# Fitting a nanobody to leucyl/phenylalanyl-tRNA--protein transferase

A protein surface that mixes hydrophobic side chains, charges and exposed backbone poses a chemical problem: a binder must cover the greasy parts while replacing the hydrogen bonds that buried polar groups once made to water. Here a nanobody faced such a site on leucyl/phenylalanyl-tRNA--protein transferase from a Rhodobiaceae bacterium. Every structure and effect on binding came from computational prediction, not measurement.

Target sequence: MPSTPLHTHNTPLSSDIILNAYKIGLFPMADSYTSSTINWIEPKQRGIIDLKEFHIPKKMKSLMRKNKFTIKTNTSLKAVINLCASVDNRKTNTWINKDIINCYAELGRSNICHCIECWYNEDLVGGLYGITIGKAFFGESMFSLVDNASKIALLSLGIILIKYNFKFIDTQFITKHLTQFGAKEIDKEDYIKLLNISIKNHNNFFKLPTDMTSSDLLHEFNQIS

Starting nanobody: QVQLQESGGGLVQAGGSLRLSCAASGNTSNIYWSGWYRQAPGKEREFVASILRRGSTYYADSVKGRFTISRDNAKNTVYLQMNSLKPEDTAVYYCAVVIKDGNVIPNGFIYWGQGTQVTVSS

Folding the sequences together gives this model.
């Protein structure tokens, strides 16, 4: 459950403000897609996937083997951001606005914001994006145009992050379906400790070879684990 | 621009059937994905079914075997046949389409219908 916002103000948003907020355990949340009001959230309980506890259920392994999704990284960030925003713009509780989206696009140009893409043939059918600071990945949003595409993107992200020695994925909040992948809530104090350790070493870049399938990534996971 | 008009919602007894329609108008030649989402009160919007331009269909586990998505290209209309309806299927159903912009998907273009209420009474 999100906590009460620490403060609300109409200060111009910048990529540096967002990055600095994440470094101290905050994240931004807009009142609506069109609102310029940003709430900085400090949750008492924070959702994470600790990559030491990352788990791919048997059903999802079967889907990753069967599906002919091609997994790509960082080839279509603007499309991923726009699809995530467009799918979410019908929620009663929209927390990403135009200003936040623009900041993430800028961070993409700085190689700080990254995306994972699921392609079926030549069609983008799912994906997610987030930012990296050191060995932490802060998940921002995901979308799915076919069943399970966003879940396969998330599992593919987990595999990639483990390969590059990342510590955790920040999910801000937890949902029931994320627990099957090893997601849990931790209290604020434990989150800050994990965050501080994870952001000390940064500047690692991750990149997939072109044309990897979800099956190829599952095979790599079995070799690493 | 694409505009979507949904129809076919309403009240039905459990075990009954409804057929939702989503008629697309405007610049429809670039649609590569059409689908249905639903949102029950107090819940997040969830995927129901989709159909790709090439005809591949996908269904959420909760509706497999009961719901069928289909498309009539001549009418630019997507249908959701809903059989064996349960009270848990009660939601606002939204159709959506995604288009490509030229050779690449540089910006995702998704268009949403207004939503149609489906209510399944026990």
């Amino acid at each position: 459950m999100p906590s009460t916002p620490l403060h609300t103000h109409n200060t111009p948003l910048s990529s540096d403000i967002i990055l600095n907020a994440y470094k101290i355990g905050l994240f931004p949340m807009a009142d609506s897609y069109t609102s310029s009001t940003i709430n900085w959230i400090e949750p008492k309980q924070r959702g994470i996937i600790d990559l030491k506890e990352f788990h791919i259920p048997k059903k999802m392994k079967s889907l990753m083997r069967k599906n002919k999704f091609t997994i790509k990284t960082n080839t279509s960030l603007k499309a991923v951001i726009n699809l995530c925003a467009s799918v979410d713009n019908r929620k009663t509780n929209t927390w990403i606005n135009k200003d936040i989206i623009n900041c993430y696009a800028e961070l993409g140009r700085s190689n700080i914001c990254h995306c994972i893409e699921c392609w079926y043939n030549e069609d983008l059918v799912g994906g997610l994006y987030g930012i990296t600071i050191g060995k932490a990945f802060f998940g921002e949003s995901m979308f799915s145009l076919v069943d399970n595409a966003s879940k396969i993107a998330l599992l593919s992200l987990g595999i990639i992050l483990i390969k590059y020695n990342f510590k955790f994925i920040d999910t801000q909040f937890i949902t029931k379906h994320l627990t099957q992948f090893g997601a849990k809530e931790i209290d604020k104090e434990d989150y800050i400790k994990l965050l501080n350790i994870s952001i000390k070493n940064h500047n690692n870049f991750f990149k997939l070879p072109t044309d990897m399938t979800s099956s190829d990534l599952l095979h790599e996971f079995n070799q690493i684990s | 621009q694409v505009q979507l008009q949904e129809s076919g919602g309403g009240l039905v007894q459990a075990g009954g059937s409804l057929r939702l329609s989503c008629a697309a108008s405007g610049n429809t030649s670039n649609i590569y994905w059409s689908g249905w989402y639903r949102q029950a009160p107090g819940k997040e919007r969830e995927f129901v079914a989709s159909i790709l331009r090439r005809g591949s269909t996908y269904y959420a586990d909760s509706v497999k075997g009961r719901f069928t998505i289909s498309r009539d290209n001549a009418k630019n209309t997507v249908y959701l046949q809903m059989n064996s309806l349960k009270p848990e299927d009660t939601a606002v159903y939204y159709c959506a389409v995604v288009i490509k912009d030229g050779n690449v998907i540089p910006n995702g273009f998704i268009y949403w219908g207004q939503g149609t209420q489906v209510t399944v009474s026990s």

Numbering runs sequentially along each chain, without an antibody scheme. Each round altered the best design so far, called the incumbent. Substituted residues always belong to the nanobody, and the partners they touch belong to the target.

## Round 1

In CDR2, Leu52 to Lys and Tyr58 to Glu replaced residues resting on target Tyr120 and Val146, respectively. The variant ranked far lower than the starting design. It had no reliable pose, but charges plausibly made poor partners for these largely nonpolar side chains.

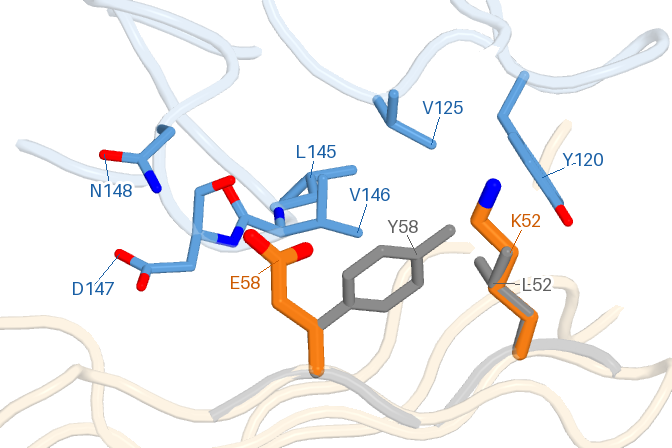
Leu52 to Lys and Tyr58 to Glu are overlaid on the earlier pose near target Tyr120 and Val146, with old side chains gray, new ones orange and target residues blue. Throughout, dashed lines are the polar contacts of just the one model drawn; the description keeps to bonds found in a majority of the models.

## Round 2

Ser50 to Gln changed a CDR2 residue hydrogen-bonded to the backbone of target Leu145, while Tyr58 to Arg removed the ring lying on Val146. Predicted affinity decreased sharply, and the complex could not be modelled confidently. Glutamine may have been too long for serine's place, or arginine too polar for the valine.

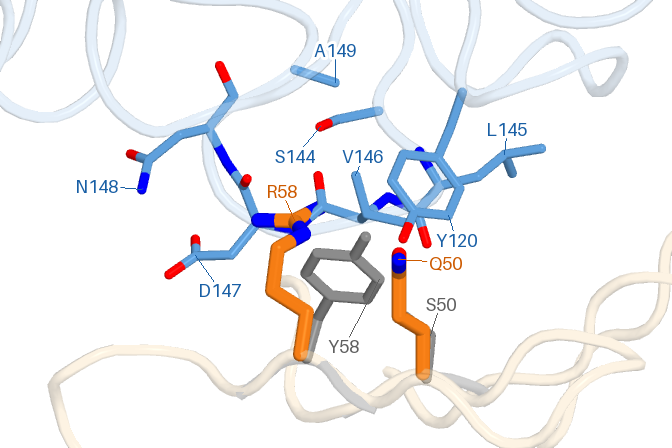
Ser50 to Gln and Tyr58 to Arg are overlaid on the earlier pose beside target Leu145 and Val146.

## Round 3

In CDR3, Pro106 to Val and Gly108 to Arg altered residues that grazed target Ala79, the glycine also brushing Leu83. Computed binding went down. No dependable pose emerged, so crowding of the target helix by arginine remained a conjecture.

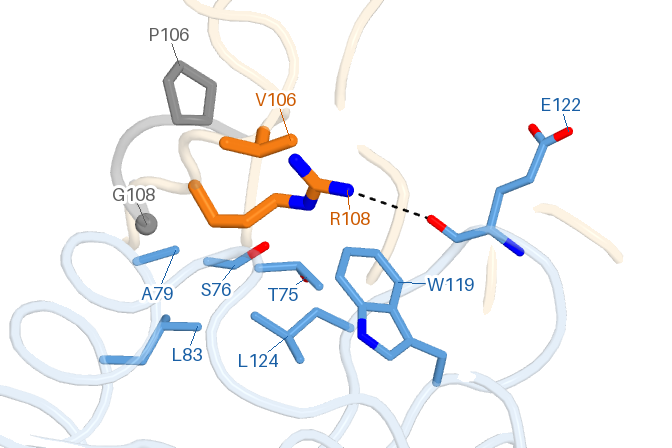
Pro106 to Val and Gly108 to Arg appear near target Ala79 and Leu83.

## Round 4

Tyr32 to Trp, in CDR1, accompanied Ser50 to Thr. The tyrosine had leaned on target Asp123 and bonded to the Leu124 backbone, the serine to the Leu145 backbone. The pair was predicted to be strongly deleterious. Both substitutions added bulk, possibly disturbing close backbone contacts, although the variant's placement was too uncertain to tell.

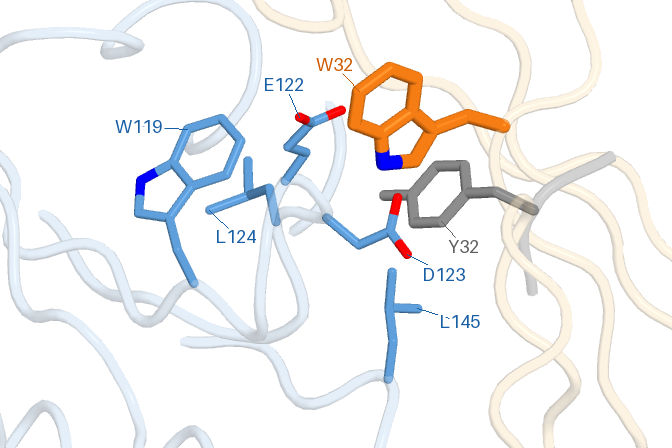
Tyr32 to Trp is shown beside target Asp123 and Leu124.

## Round 5

Lys100 to Pro and Ile105 to Pro replaced CDR3 residues that formed a salt bridge with target Asp123 and touched Ala79, respectively. The change was predicted to be neutral, and the starting design remained the incumbent. Neither proline kept a stable contact, and framework Phe47 lost its packing. New contacts, including binder Phe109 against Ala79, may have compensated.

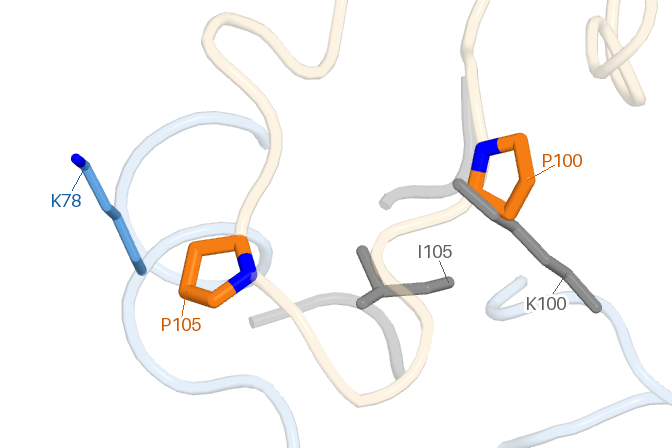
Lys100 to Pro and Ile105 to Pro appear with target Lys78, the old binder overlaid on the new pose.

## Round 6

Asn107 to Asp and Gly108 to Ala changed CDR3 residues that only skimmed target Ala79 and, for the glycine, Leu83. This design ranked higher and became the incumbent. Asp107 formed a salt bridge with Lys78 and a hydrogen bond with Asn82, while Ala108 settled on Leu83. A complementary charge and an added methyl group probably fitted the loop more closely to the helix, though their shares could not be separated.

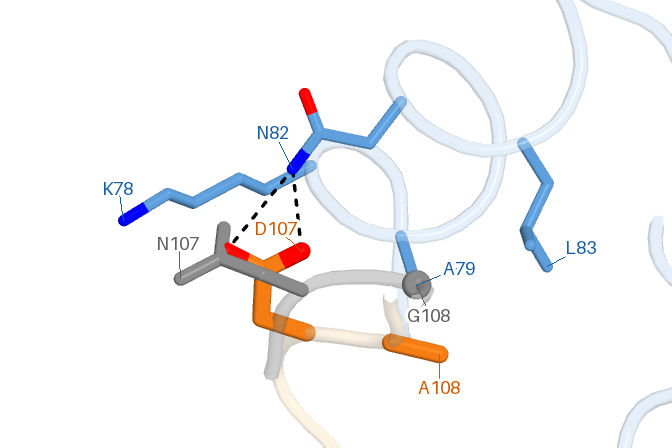
Asn107 to Asp and Gly108 to Ala face target Lys78, Asn82 and Leu83.

## Round 7

Ser56 to Asn altered a CDR2 residue just within reach of target Tyr120, and Ile110 to Ala shortened a CDR3 residue lying on Ser86 and Val87. Predicted affinity increased greatly, and both substitutions were carried forward. Asn56 lay against Tyr120 and hydrogen-bonded to it. Ala110 kept the isoleucine's partners and added a hydrogen bond from its own backbone to Ser86, suggesting that a smaller side chain let the main chain approach the helix. Either substitution could have driven the gain.

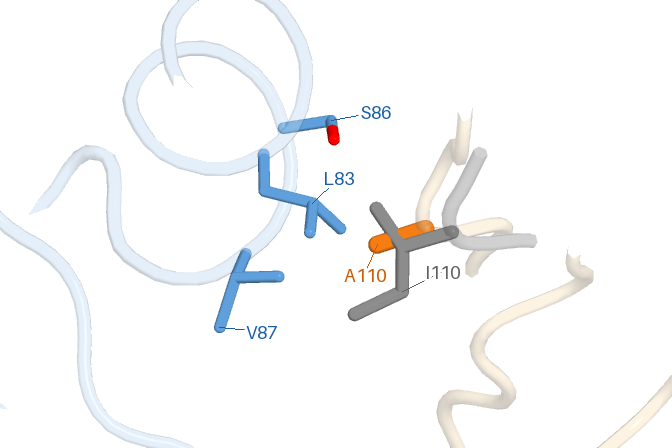
Ile110 to Ala is shown against target Ser86 and Val87.

## Round 8

Tyr32 to Ala, Arg54 to Ile and Phe109 to Met came together. Tyr32 had contacted target Asp123, Leu145 and the Leu124 backbone, Arg54 had brushed Asn121, and Phe109 had rested on Asn82. Computed binding went down steeply, with no trustworthy pose. Losing the well-connected tyrosine was a plausible cause, but it was not tested alone.

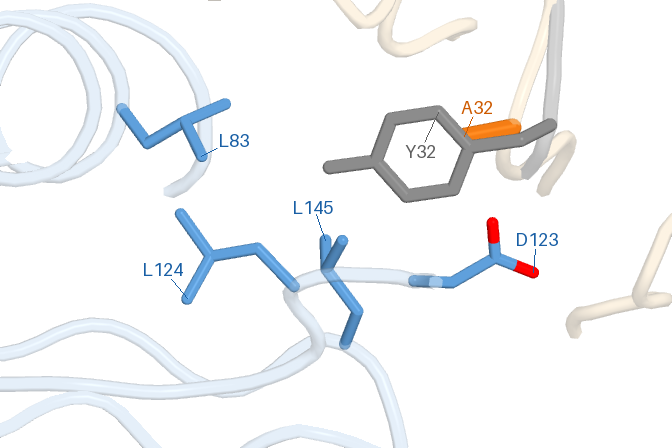
Tyr32 to Ala is overlaid on the earlier pose near target Asp123, Leu124 and Leu145.

## Round 9

Leu52 to Phe and Arg54 to Phe put rings where leucine had met target Tyr120 and arginine had grazed Asn121. The combination was predicted to be harmful. Phe52 lay against Asp123, Val125 and Val146, Phe54 found no lasting partner, and binder Asn56 lost its hold on Tyr120. The new packing apparently did not repay what was given up.

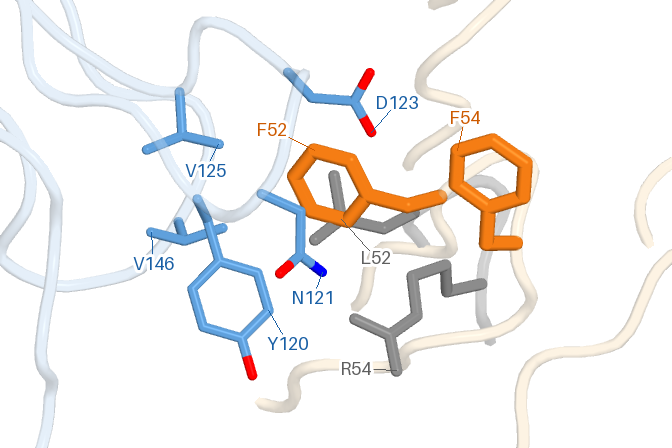
Leu52 to Phe and Arg54 to Phe appear among target Tyr120, Asn121, Asp123 and Val125.

## Round 10

Leu52 to Phe returned with Tyr58 to Trp and Ala110 to Glu. The old residues had touched target Tyr120, Val146 and the Ser86–Val87 pair, respectively. The variant ranked far lower. Its pose shifted, and although Trp58 reached Phe69 and Tyr120, Glu110 lacked alanine's backbone hydrogen bond and Val87 contact. A longer, charged side chain probably fitted badly against the helix, though the larger rings may also have moved the binder.

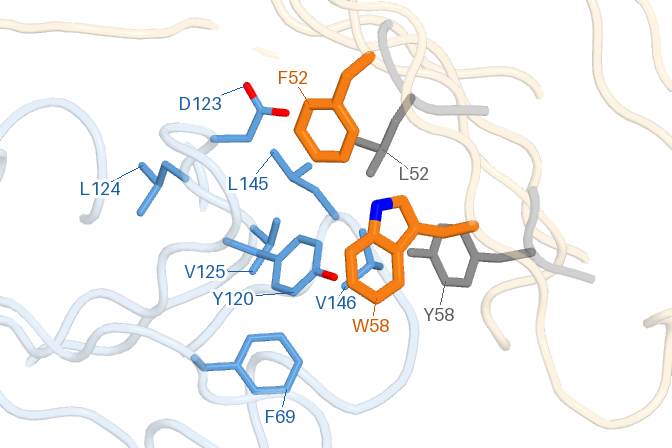
Leu52 to Phe and Tyr58 to Trp are shown with target Phe69, Tyr120, Val125 and Val146.

## Round 11

Leu52 to Tyr, Tyr58 to Phe and Ile105 to Pro replaced residues touching target Tyr120, Val146 and Lys78, respectively. Computed binding went up, making this the incumbent. Tyr52 spread across Asp123, Leu124, Val125 and Val146 and hydrogen-bonded to the Leu124 backbone. Phe58 covered Tyr120 as well as Val146, while Pro105 scarcely reached Lys78. Tyrosine's hydroxyl may have supplied an anchor that Phe52 had lacked, although the accompanying substitutions differed.

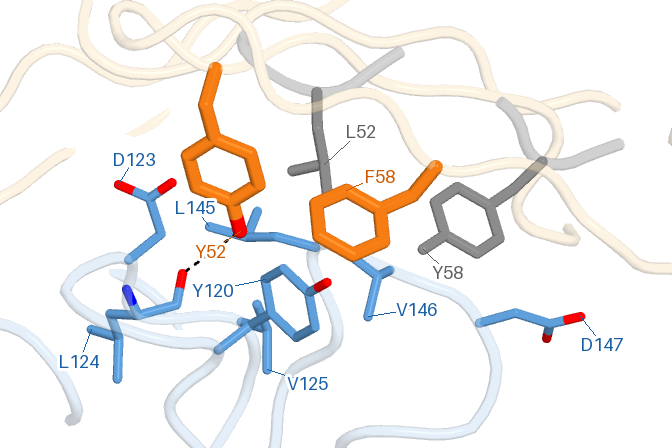
Leu52 to Tyr and Tyr58 to Phe face target Tyr120, Leu124 and Val146.

## Round 12

Trp33 to Met changed a CDR1 residue that lay on target Leu145 and bonded to its backbone. Pro106 to Arg changed one that shared a main-chain hydrogen bond with Ala79. Together they were predicted to be harmless but no help, so the incumbent stayed. Met33 kept the packing without the bond, and Arg106 made only glancing contacts. Rearrangements, including a bond from binder Tyr37 to the Leu145 backbone, perhaps offset the losses.

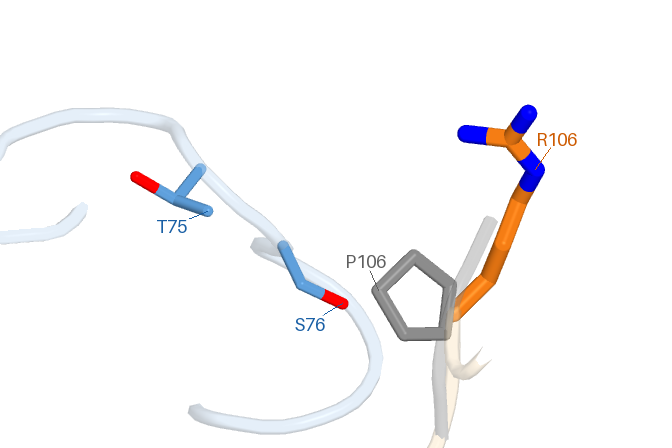
Pro106 to Arg appears near target Thr75 and Ser76.

## Round 13

Arg54 to Gly removed a side chain that by now formed salt bridges with target Glu122 and Asp123. Asp107 to Asn reverted a residue touching Lys78 and bonded to Asn82. Predicted affinity decreased. Gly54 had no steady partner and Asn107 merely brushed Ala79, consistent with a loss of charge complementarity at either or both sites.

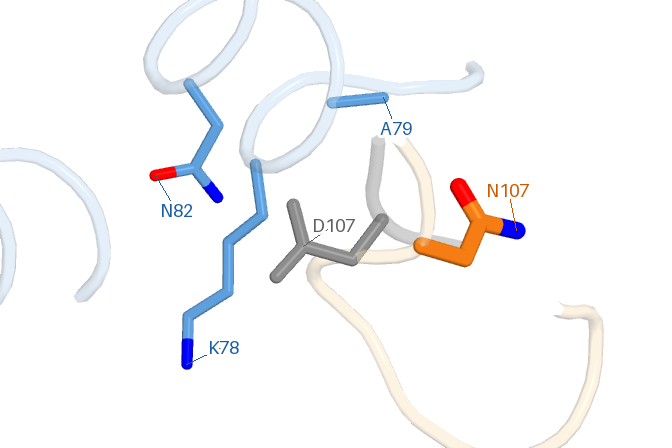
Asp107 to Asn is shown with target Lys78, Ala79 and Asn82.

## Round 14

Tyr52 to Arg replaced the ring anchored to the backbone of target Leu124, and Pro106 to Val replaced the proline bonded to Ala79. The pair was predicted to be deleterious. Arg52 gained salt bridges with Glu122 and Asp123, but both old bonds disappeared, as did those from binder Trp33, Tyr37 and Ser50 to the target backbone. Charge pairing seemed a poor exchange for that network.

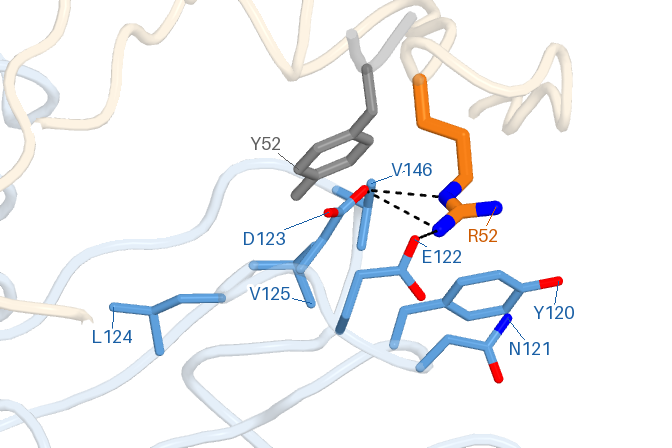
Tyr52 to Arg appears beside target Glu122, Asp123 and Leu124.

## Round 15

Tyr52 to Leu removed the same ring from target Leu124 and its neighbors, while Ala108 to His enlarged a residue nestled against Ala79 and Leu83. The design ranked lower. Leu52 returned to Tyr120 without the backbone bond. His108 additionally reached Leu124, but binder Asp107 lost its bond to Asn82, so the extra bulk may have displaced the loop.

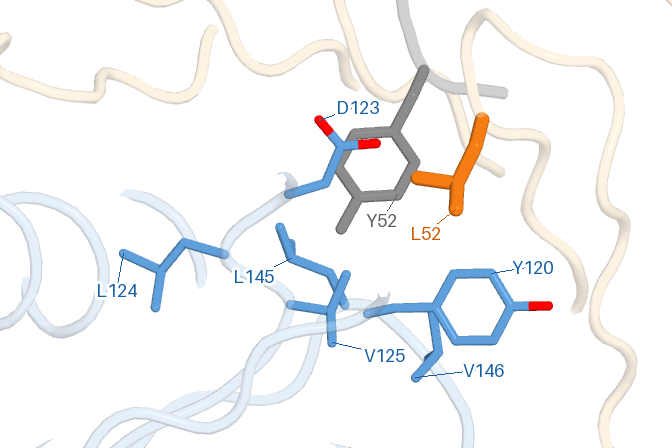
Tyr52 to Leu is shown with target Tyr120, Leu124 and Val125.

## Round 16

Phe58 to Leu removed the ring spanning target Tyr120 and Val146, and Pro105 to His altered a residue at the fringe of Lys78. Computed binding went down. In a shifted pose, Leu58 touched Val146 and Asp147, His105 had no settled contact, and binder Phe47 lost Val146 and Asp147. Leucine may have been too small to bridge the patch.

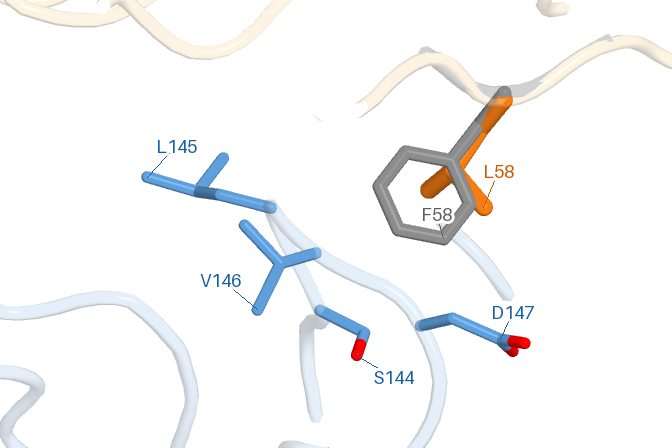
Phe58 to Leu appears near target Val146 and Asp147, the old binder overlaid on the new pose.

## Round 17

Asn56 to Asp changed a residue lying on target Tyr120 and bonded to Asp123, while Ala110 to Val enlarged the one against Ser86 and Val87. This was predicted to be very harmful. Asp56 bonded to Tyr120 instead of Asp123, Val110 lost Val87 and the backbone bond to Ser86, and binder Tyr37, Ser50 and Tyr52 lost their bonds to the target backbone. Repulsion between aspartates and crowding by valine, branched like the original isoleucine, were both plausible causes.

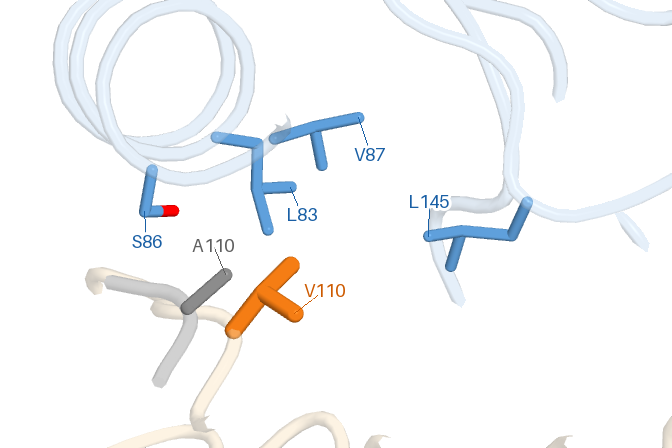
Ala110 to Val is shown against target Leu83, Ser86 and Val87.

## The final design

The round 11 design was the best overall and ranked far higher than the start. It carried Leu52 to Tyr, Ser56 to Asn, Tyr58 to Phe, Ile105 to Pro, Asn107 to Asp, Gly108 to Ala and Ile110 to Ala.

Final nanobody: QVQLQESGGGLVQAGGSLRLSCAASGNTSNIYWSGWYRQAPGKEREFVASIYRRGNTFYADSVKGRFTISRDNAKNTVYLQMNSLKPEDTAVYYCAVVIKDGNVPPDAFAYWGQGTQVTVSS

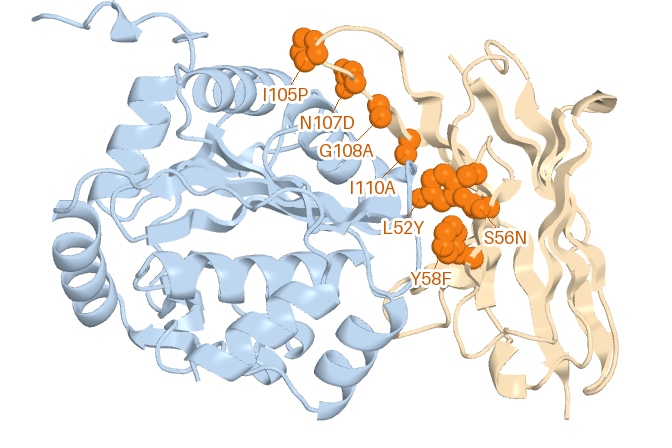
The final complex is shown with the target pale blue, the binder pale orange and the side chains that differ from the start as orange spheres.

## What this target wants

Because substitutions always came in groups, preferences at single positions are inferences. In CDR2, the predictions favored Tyr52, combining broad packing with a bond to the backbone of target Leu124, and Phe58, spanning target Tyr120 and Val146. Near the target's acidic Glu122 and Asp123, they favored positive Arg54 and neutral, polar Asn56.

Along the target helix, they favored acidic Asp107 beside target Lys78 and Asn82, with small alanines at binder positions 108 and 110. Binder Tyr32, Trp33 and Ser50, with framework Tyr37, Arg45 and Trp112, supplied further hydrogen bonds to the target backbone, while Phe47 and Val98 covered target Leu145. Binder positions 33, 100, 105 and 106 tolerated some change.

The predictions disfavored designs with charges at binder positions 52 or 58, an acid at 56, larger side chains at 50, 108 or 110, or a replacement for Tyr32. Overall, they favored a close fit with backbone hydrogen bonds over added bulk.